Client: The target is GTP cyclohydrolase from Lactobacillaceae, with this sequence: MFENNRNRFATYGVIAQIPGELIDQVWSIIDNNLQGIFPLGQTLAFQLTNHNGTISYDYIQDNDVVASFDTDFPSDPGYPDLLLAYDDGENQTILLPDEANNN

The starting binder is this nanobody: QVQLVESGGGLVRPGGSLRLSCAASGSIAIFQIMGWYRQAPGKQRELVARILSSGNTKYADSVKGRFTISRDNAKNAVYLQMNSLKPEDTAVYYCNALNLKGPILYYWGQGTQVTVSS

Computed backbone of the complex, before any changes:
């Protein structure tokens, strides 16, 4: 899952809430730090954490945070606390949990 | 069909304590992520505390040291012990749960009112 040979998207809800560079960081983490290191299922979860004034992404695997990735981007209380990446086998999308199709 | 049912809200004086409980009725899956959010009138919903099924926790800065989140994985339940309550903690508190294995299952409770007032 999450092979970098599929179409990649972010929802309007994600684009409205966080800068494109932080969205790009999620893809960079998947491609450069997760792929080939962790078994990647259909859904990935990233917790956004304020680490001394900047955003860190905590990757949640199964039951726990298994890796953390610092960024240089300032934190902002308007950013979501959690992002998902979803691979449906054709398209790969970054979305908010509220945008998941459980409703 | 899974429903999250909150209880334990109410009216309490400043400095008091409340314990919120949330249980999933009809739950089939263990939720990897459970937590509590709150929303005061005219404000955005905010994360209060999150707990992973491992027991790993995250707290909003405004509640650290006063609130404790815990969970019972066997009951698929999450709890919020709220101590040293302040008027600023007045809000509707929502239980939240997310399953990441298989289809994404993302549930909210109906909310329970917490009012901190003299």
């Amino acid at each position: 899952m999450f092979e970098n040979n599929r179409n990649r998207f972010a929802t309007y809800g994600v684009i409205a809430q966080i800068p494109g560079e932080l969205i790009d960081q999620v893809w960079s983490i998947i491609d450069n730090n997760l792929q080939g290191i962790f078994p990647l299922g259909q859904t990935l979860a990233f917790q956004l954490t304020n680490h001394n004034g900047t955003i860190s992404y905590d990757y949640i695997q199964d039951n726990d945070v298994v890796a953390s990735f610092d960024t240089d981007f300032p934190s902002d209380p308007g950013y979501p606390d959690l992002l998902l990446a979803y691979d449906d086998g054709e398209n790969q999308t970054i979305l908010l949990p509220d945008e998941a199709n459980n409703n | 069909q899974v429903q999250l049912v909150e209880s334990g809200g109410g009216l309490v004086r400043p400095g008091g304590s409340l314990r919120l409980s949330c249980a999933a009725s009809g739950s089939i899956a263990i939720f990897q992520i459970m937590g509590w959010y709150r929303q005061a009138p005219g404000k955005q919903r905010e994360l209060v505390a999150r707990i992973l099924s491992s027991g790993n926790t995250k707290y909003a800065d405004s509640v650290k040291g006063r609130f404790t989140i815990s969970r019972d994985n066997a009951k698929n339940a999450v709890y919020l012990q709220m101590n040293s309550l302040k008027p600023e903690d007045t809000a509707v508190y929502y239980c939240n749960a997310l399953n990441l294995k298989g289809p994404i299952l993302y549930y909210w409770g109906q909310g329970t009112q917490v009012t901190v007032s003299s």

Consultant: All the structures and binding effects discussed here are computed predictions, not experimental measurements.

Client: With the starting design as the template, what comes of changing binder Leu52 to Val, Lys58 to Thr, Tyr106 to Arg and Tyr107 to Val?

Consultant: Predicted affinity falls sharply. In the template, Leu52 rests against target Ile60, Asn63 and Asp64, Lys58 hydrogen-bonds to the backbone of target Leu48, and Tyr106 lies against target Pro97 and Asp98. Tyr107 is peripheral. The variant has no reliable bound structure. Shorter side chains may fail to reach their partners, but no single edit can be blamed.

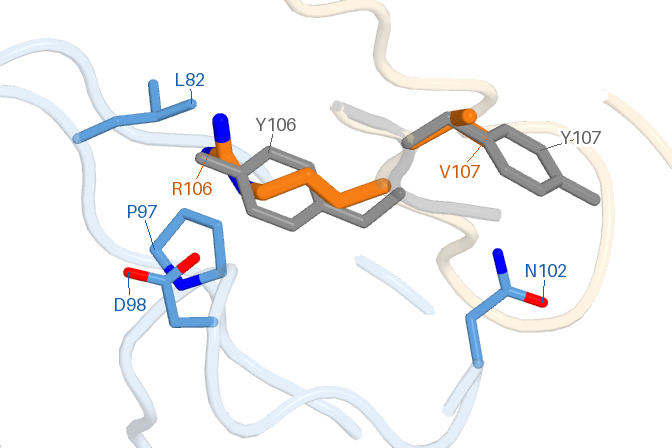
Tyr106 to Arg and Tyr107 to Val are overlaid on the template's pose, with old side chains gray, new ones orange, and target Pro97, Asp98 and Asn102 blue. Here and below, any dashes link polar atoms that lie close in one sampled model; only those that persist from model to model count as bonds in the text.

Client: What about binder Ser54 to Asp, Asn56 to Tyr, Leu100 to Gln and Leu105 to Phe?

Consultant: This variant scores far below the template. Ser54 and Asn56, in CDR2, both hydrogen-bond to target Asp64 before the edits, and the model cannot place the binder confidently afterward. Asp54 might repel that acidic partner, while Gln100 would make a nonpolar contact with target Ala45 more polar.

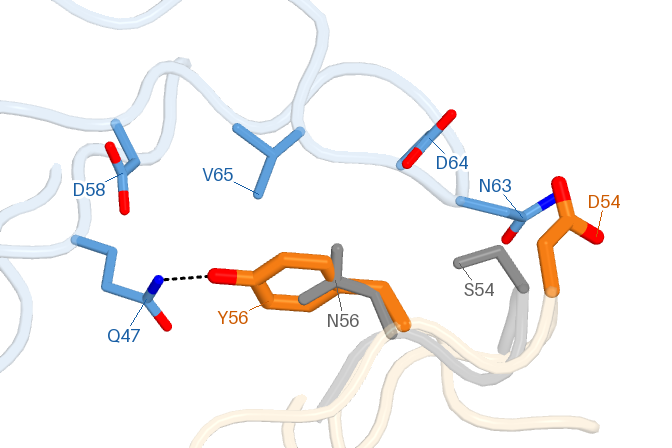
Ser54 to Asp and Asn56 to Tyr appear with target Asn63, Asp64 and Val65.

Client: And binder Leu100 to Arg alone?

Consultant: By the model, it is much less likely to bind. Leu100, in CDR3, sits against target Ala45, whereas the arginine variant finds no dependable placement. A long, charged side chain probably suits this nonpolar spot poorly, since burying a charge without a partner is costly.

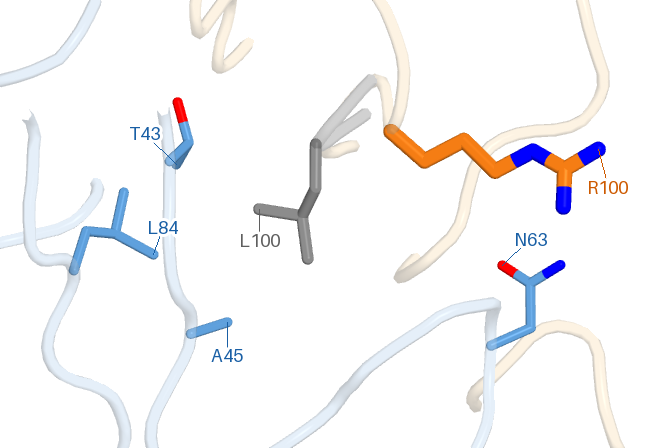
Leu100 to Arg is shown with target Thr43, Ala45 and Leu84.

Client: How do binder Arg50 to Leu, Leu52 to Tyr, Ser54 to Thr and Leu105 to Phe fare?

Consultant: The modelled interaction gets much weaker. The template's Arg50, in CDR2, forms a salt bridge with target Asp81 and a hydrogen bond with target Gln47. A leucine side chain can make neither. That is a plausible cause, though the other edits may contribute and the new contacts are uncertain.

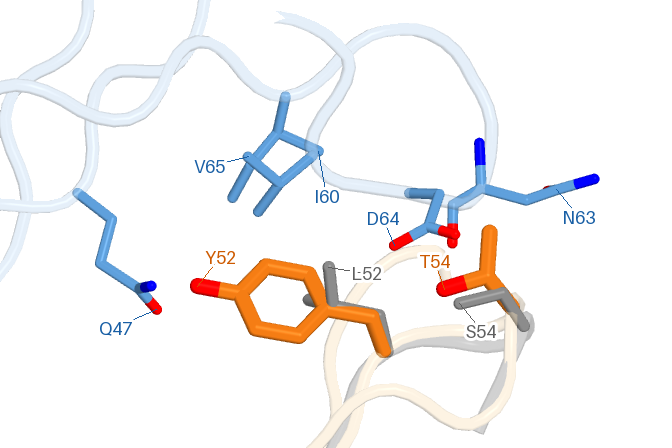
Leu52 to Tyr and Ser54 to Thr are laid onto the template's pose beside target Ile60, Asn63 and Asp64.

Client: Suppose the binder changes Arg50 to His, Asn56 to Thr, Leu98 to Ile and Leu105 to Lys.

Consultant: The variant is far inferior by the score. Leu98 and Leu105 only graze the target in the template, so suspicion falls more on position 50: histidine is shorter than arginine and mostly uncharged, a poor substitute opposite target Asp81. Without a credible new pose, this remains an inference.

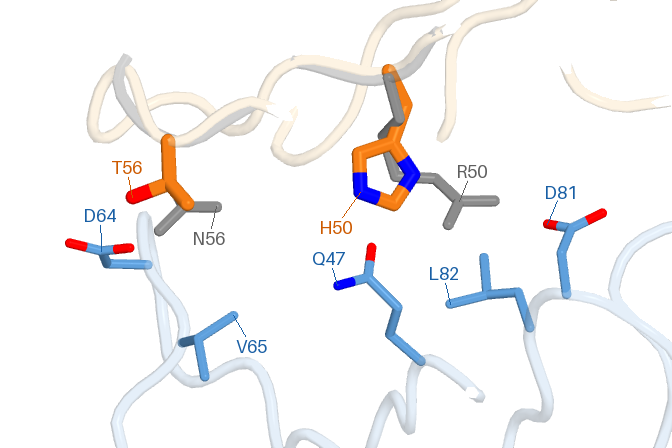
Arg50 to His and Asn56 to Thr are superposed on the template's pose near target Gln47, Asp64 and Asp81.

Client: What does binder Ser54 to Gly do?

Consultant: Predicted affinity rises, and this variant becomes the template. Serine touches and hydrogen-bonds to target Asn63 and Asp64. Glycine keeps only the backbone-to-backbone bond with Asn63, and binder Asn56 also loses its bond to Asp64. The contacts therefore don't explain the gain. Perhaps glycine lets CDR2 turn with less strain.

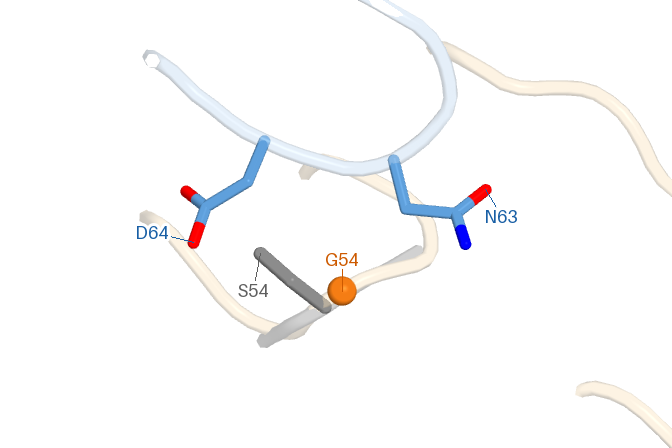
Ser54 to Gly is shown beside target Asn63 and Asp64.

Client: How about binder Gln32 to Glu with Ile104 to Leu?

Consultant: It scores below the template. Position 32, in CDR1, only brushes the target either way. Ile104, in CDR3, nestles among target Thr43, Leu84, Tyr86 and Ala100, but leucine retains just Leu84 and Ala100. Binder Ile33 also loses its packing against target Leu82. Isoleucine's branching may fit better, although the added charge at 32 could matter too.

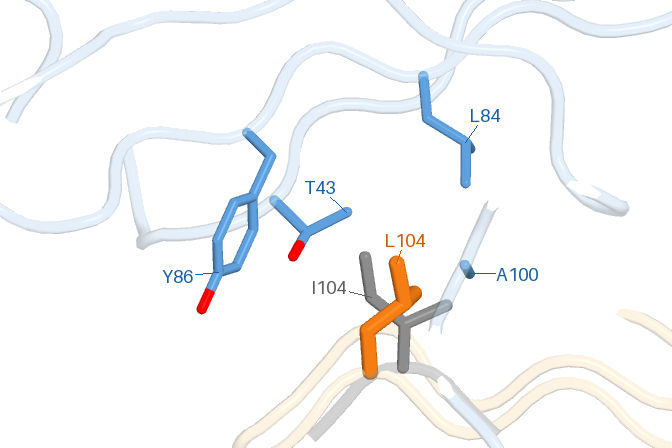
Ile104 to Leu appears among target Thr43, Leu84, Tyr86 and Ala100.

Client: And binder Arg50 to Thr with Ile104 to Tyr?

Consultant: Predicted affinity falls steeply. Threonine cannot replace arginine's salt bridge to target Asp81, and tyrosine may be too bulky for isoleucine's place beside target Leu84 and Tyr86. Either could explain why no convincing complex emerges.

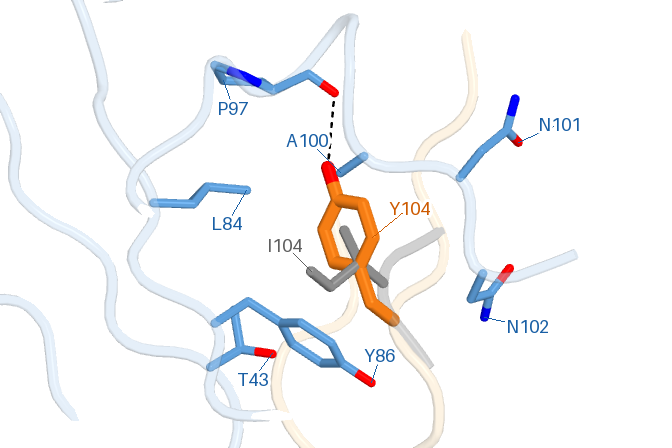
Ile104 to Tyr is drawn with target Thr43, Leu84, Tyr86 and Ala100.

Client: What follows from binder Gly55 to Ser?

Consultant: The modelled interaction becomes far weaker. Gly55 only skims target Asn63, and serine makes no consistent target contact, so lost contacts explain little. This part of CDR2 may need a backbone shape that glycine adopts more easily.

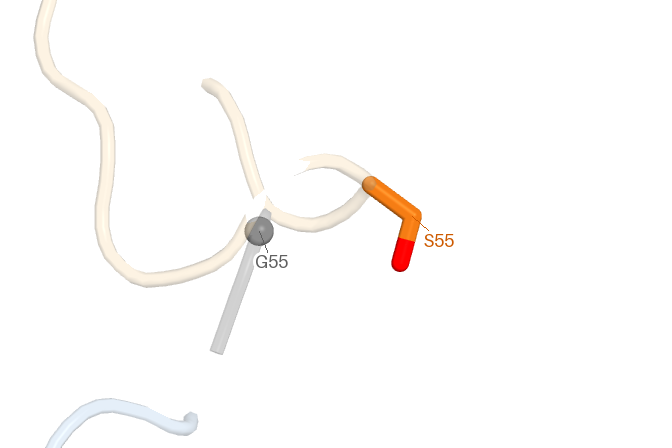
Gly55 to Ser is shown with the old binder laid onto the new pose and no target residue near enough to draw.

Client: Take binder Ser53 to Leu, Gly54 to Asn, Asn56 to Val and Tyr106 to Ser.

Consultant: That combination is much less likely to bind, by the model. Its placement is unresolved, but leucine lacks the hydroxyl with which Ser53 can bond to target Asn63, and serine lacks the ring that Tyr106 sets against target Pro97 and Asp98. Giving up Gly54 may add to the cost.

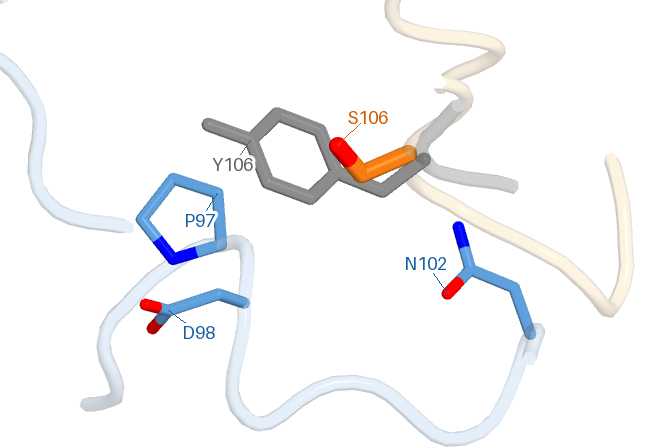
Tyr106 to Ser is overlaid on the template's pose near target Pro97, Asp98 and Asn102.

Client: What of binder Arg50 to Asn, Gly54 to Ser, Tyr106 to Phe and Tyr107 to His?

Consultant: By the score, it is greatly inferior. The edits remove the positive charge facing target Asp81 and undo the favorable glycine at 54. Phenylalanine could in principle still lie against target Pro97, but there is no trustworthy structure to show whether it does.

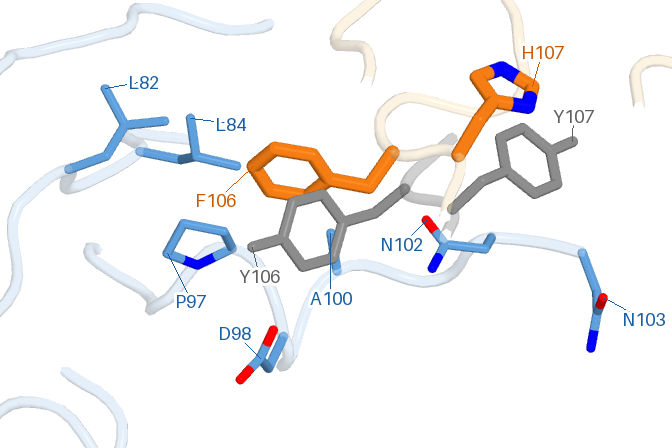
Tyr106 to Phe and Tyr107 to His appear with target Pro97, Asp98, Asn102 and Asn103.

Client: How does the binder respond to Arg50 to Ala, Asn56 to Met, Ile104 to Lys and Leu105 to Thr?

Consultant: It scores far below the template, with no clear bound arrangement. Alanine forfeits the salt bridge to target Asp81, and lysine would bring charge to the largely nonpolar patch around target Leu84. Leu105's packing against target Asn102 may suffer too. These effects cannot be separated.

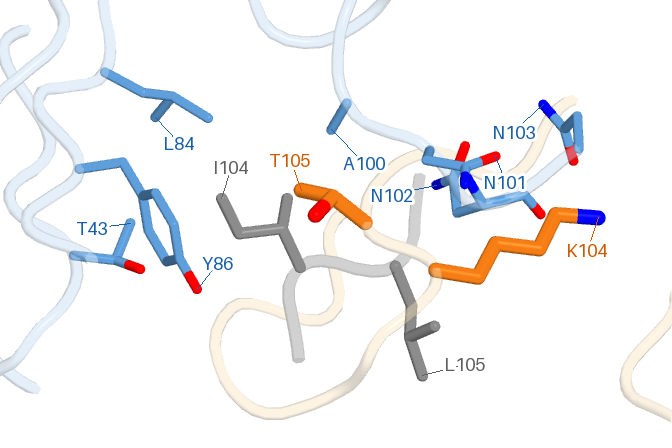
Ile104 to Lys and Leu105 to Thr are laid onto the template's pose by target Leu84, Tyr86 and Asn102.

Client: What happens with binder Gln32 to Asn and Ser53 to Gly?

Consultant: The modelled interaction gets stronger, and both edits join the template. Where Gln32 only brushes target Asp62, the shorter Asn32 packs against it and hydrogen-bonds to its backbone and to target Asn63. Gly53 gives up serine's bond to Asn63, while binder Lys101 gains a salt bridge with Asp62. The new polar contacts may outweigh the lost one, but neither edit is tested alone.

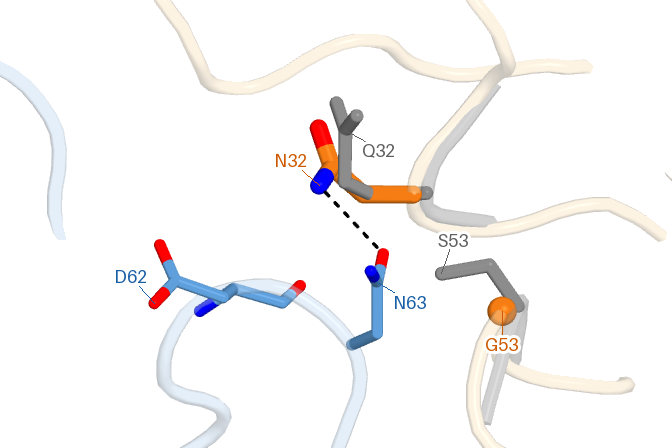
Gln32 to Asn and Ser53 to Gly are shown with target Asp62 and Asn63.

Client: And binder Ile33 to Phe, Leu100 to Ile, Lys101 to Ser and Tyr106 to Glu?

Consultant: This variant scores above the template and replaces it. In CDR1, Phe33 lies against target Ala45, Ile60 and Leu82, a patch Ile33 hardly reaches. Position 100 shifts from target Ala45 to Thr43 and Leu84, and binder Leu98 now meets target Pro97. Glu106 keeps tyrosine's contact with Pro97 and hydrogen-bonds to the backbone of target Asp98, though the backbone bond to target Asn101 goes.

There are other losses: target Asp62 no longer pairs with binder positions 101 and 32, and binder Trp108 loses its bond to target Asp98. Fuller nonpolar packing plausibly compensates, but the credit belongs to the edits together.

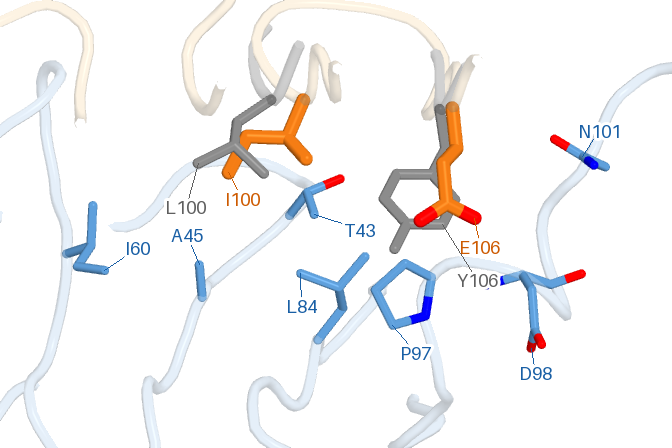
Tyr106 to Glu and Leu100 to Ile appear with target Thr43, Ala45, Leu84, Pro97 and Asp98.

Client: What does binder Leu98 to Arg do?

Consultant: Predicted affinity falls a long way. Leu98, in CDR3, leans on target Pro97 in the template, and the arginine variant cannot be positioned reliably. Its length and charge are probably hard to accommodate against that nonpolar ring, even with target Asp98 nearby.

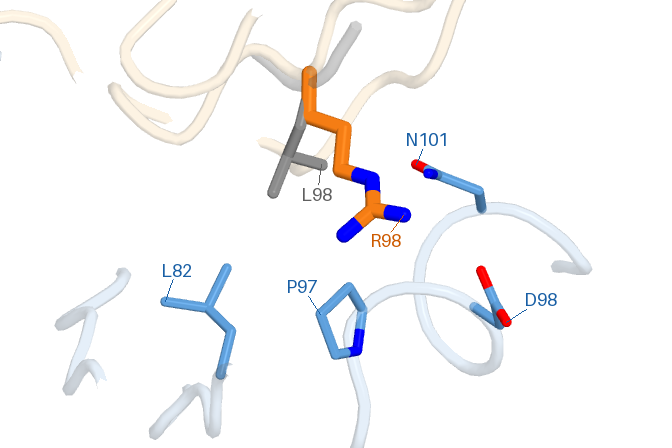
Leu98 to Arg is drawn with target Leu82, Pro97 and Asp98.

Client: How about binder Phe33 to Tyr with Leu52 to Asp?

Consultant: The model makes it far less likely to bind. Both original residues touch target Ile60, and the new contacts are uncertain. Tyrosine may bury a hydroxyl in a nonpolar patch, while aspartate would put negative charge near target Asp64. Either could be responsible.

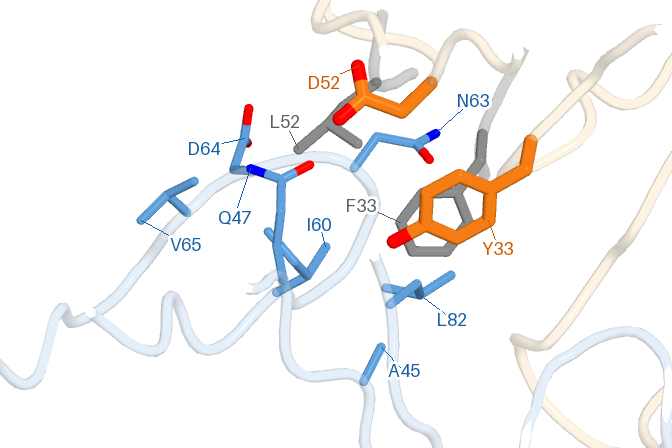
Phe33 to Tyr and Leu52 to Asp appear with target Ala45, Ile60, Asp64 and Leu82.

Client: And binder Asn32 to His, Gly53 to His, Ile104 to Val and Glu106 to Ser?

Consultant: It scores far below the template. His32 loses the hydrogen bond to target Asn63, Val104 no longer reaches target Tyr86, and Ser106 loses the bond to the backbone of target Asp98. Binder Ile100 also comes off target Leu84. His53 gains packing against Asn63, and binder Gly102 and Pro103 pick up target Thr43 and Tyr86 respectively, apparently too little to compensate.

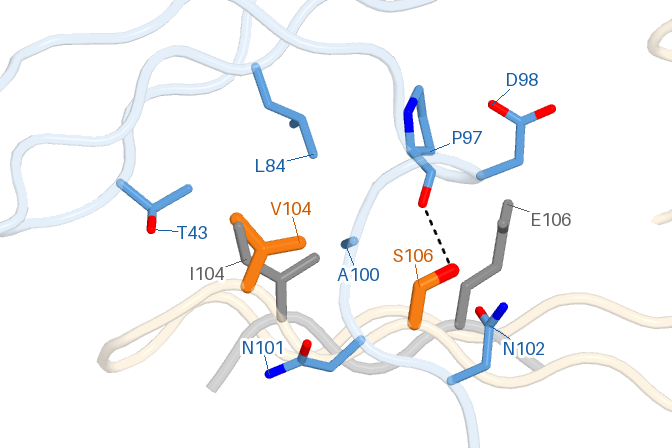
Ile104 to Val and Glu106 to Ser are shown with target Thr43, Leu84, Pro97 and Asp98.

Client: Which design comes out best overall?

Consultant: The one carrying Gln32 to Asn, Ile33 to Phe, Ser53 to Gly, Ser54 to Gly, Leu100 to Ile, Lys101 to Ser and Tyr106 to Glu. It scores far above the start, and its interface is predicted with confidence. Its sequence is: QVQLVESGGGLVRPGGSLRLSCAASGSIAIFNFMGWYRQAPGKQRELVARILGGGNTKYADSVKGRFTISRDNAKNAVYLQMNSLKPEDTAVYYCNALNISGPILEYWGQGTQVTVSS

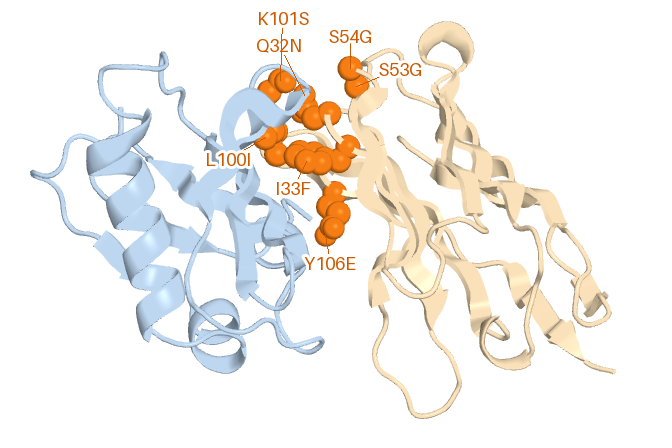
The whole final complex has the target in pale blue, the binder in pale orange and the side chains that differ from the start as orange spheres.

Client: So what does this target want from a binder?

Consultant: The predictions favor well-fitted nonpolar side chains over the target's strands: binder Phe33 on target Ala45, Ile60 and Leu82, Leu52 on Ile60, and Ile100 and Ile104 on Thr43 and Leu84, with Ile104 also reaching Tyr86. Binder Leu98 covers target Pro97.

Around that packing, they favor specific polar partners. Binder Arg50 pairs with target Asp81 and Gln47, supported by framework Tyr37 and Leu47 at Asp81 and by Lys58 at Gln47. Binder Asn32 and the Gly54 backbone hydrogen-bond to target Asn63, and binder Glu106 to the backbone of target Asp98. Glycine is preferred to serine at binder positions 54 and 55.

Single edits argue against arginine at binder 98 or 100 and serine at 55. Combined edits suggest, less directly, that a designer should also avoid replacing Arg50, Leu52 or Ile104, since predicted affinity falls in every variant that does so.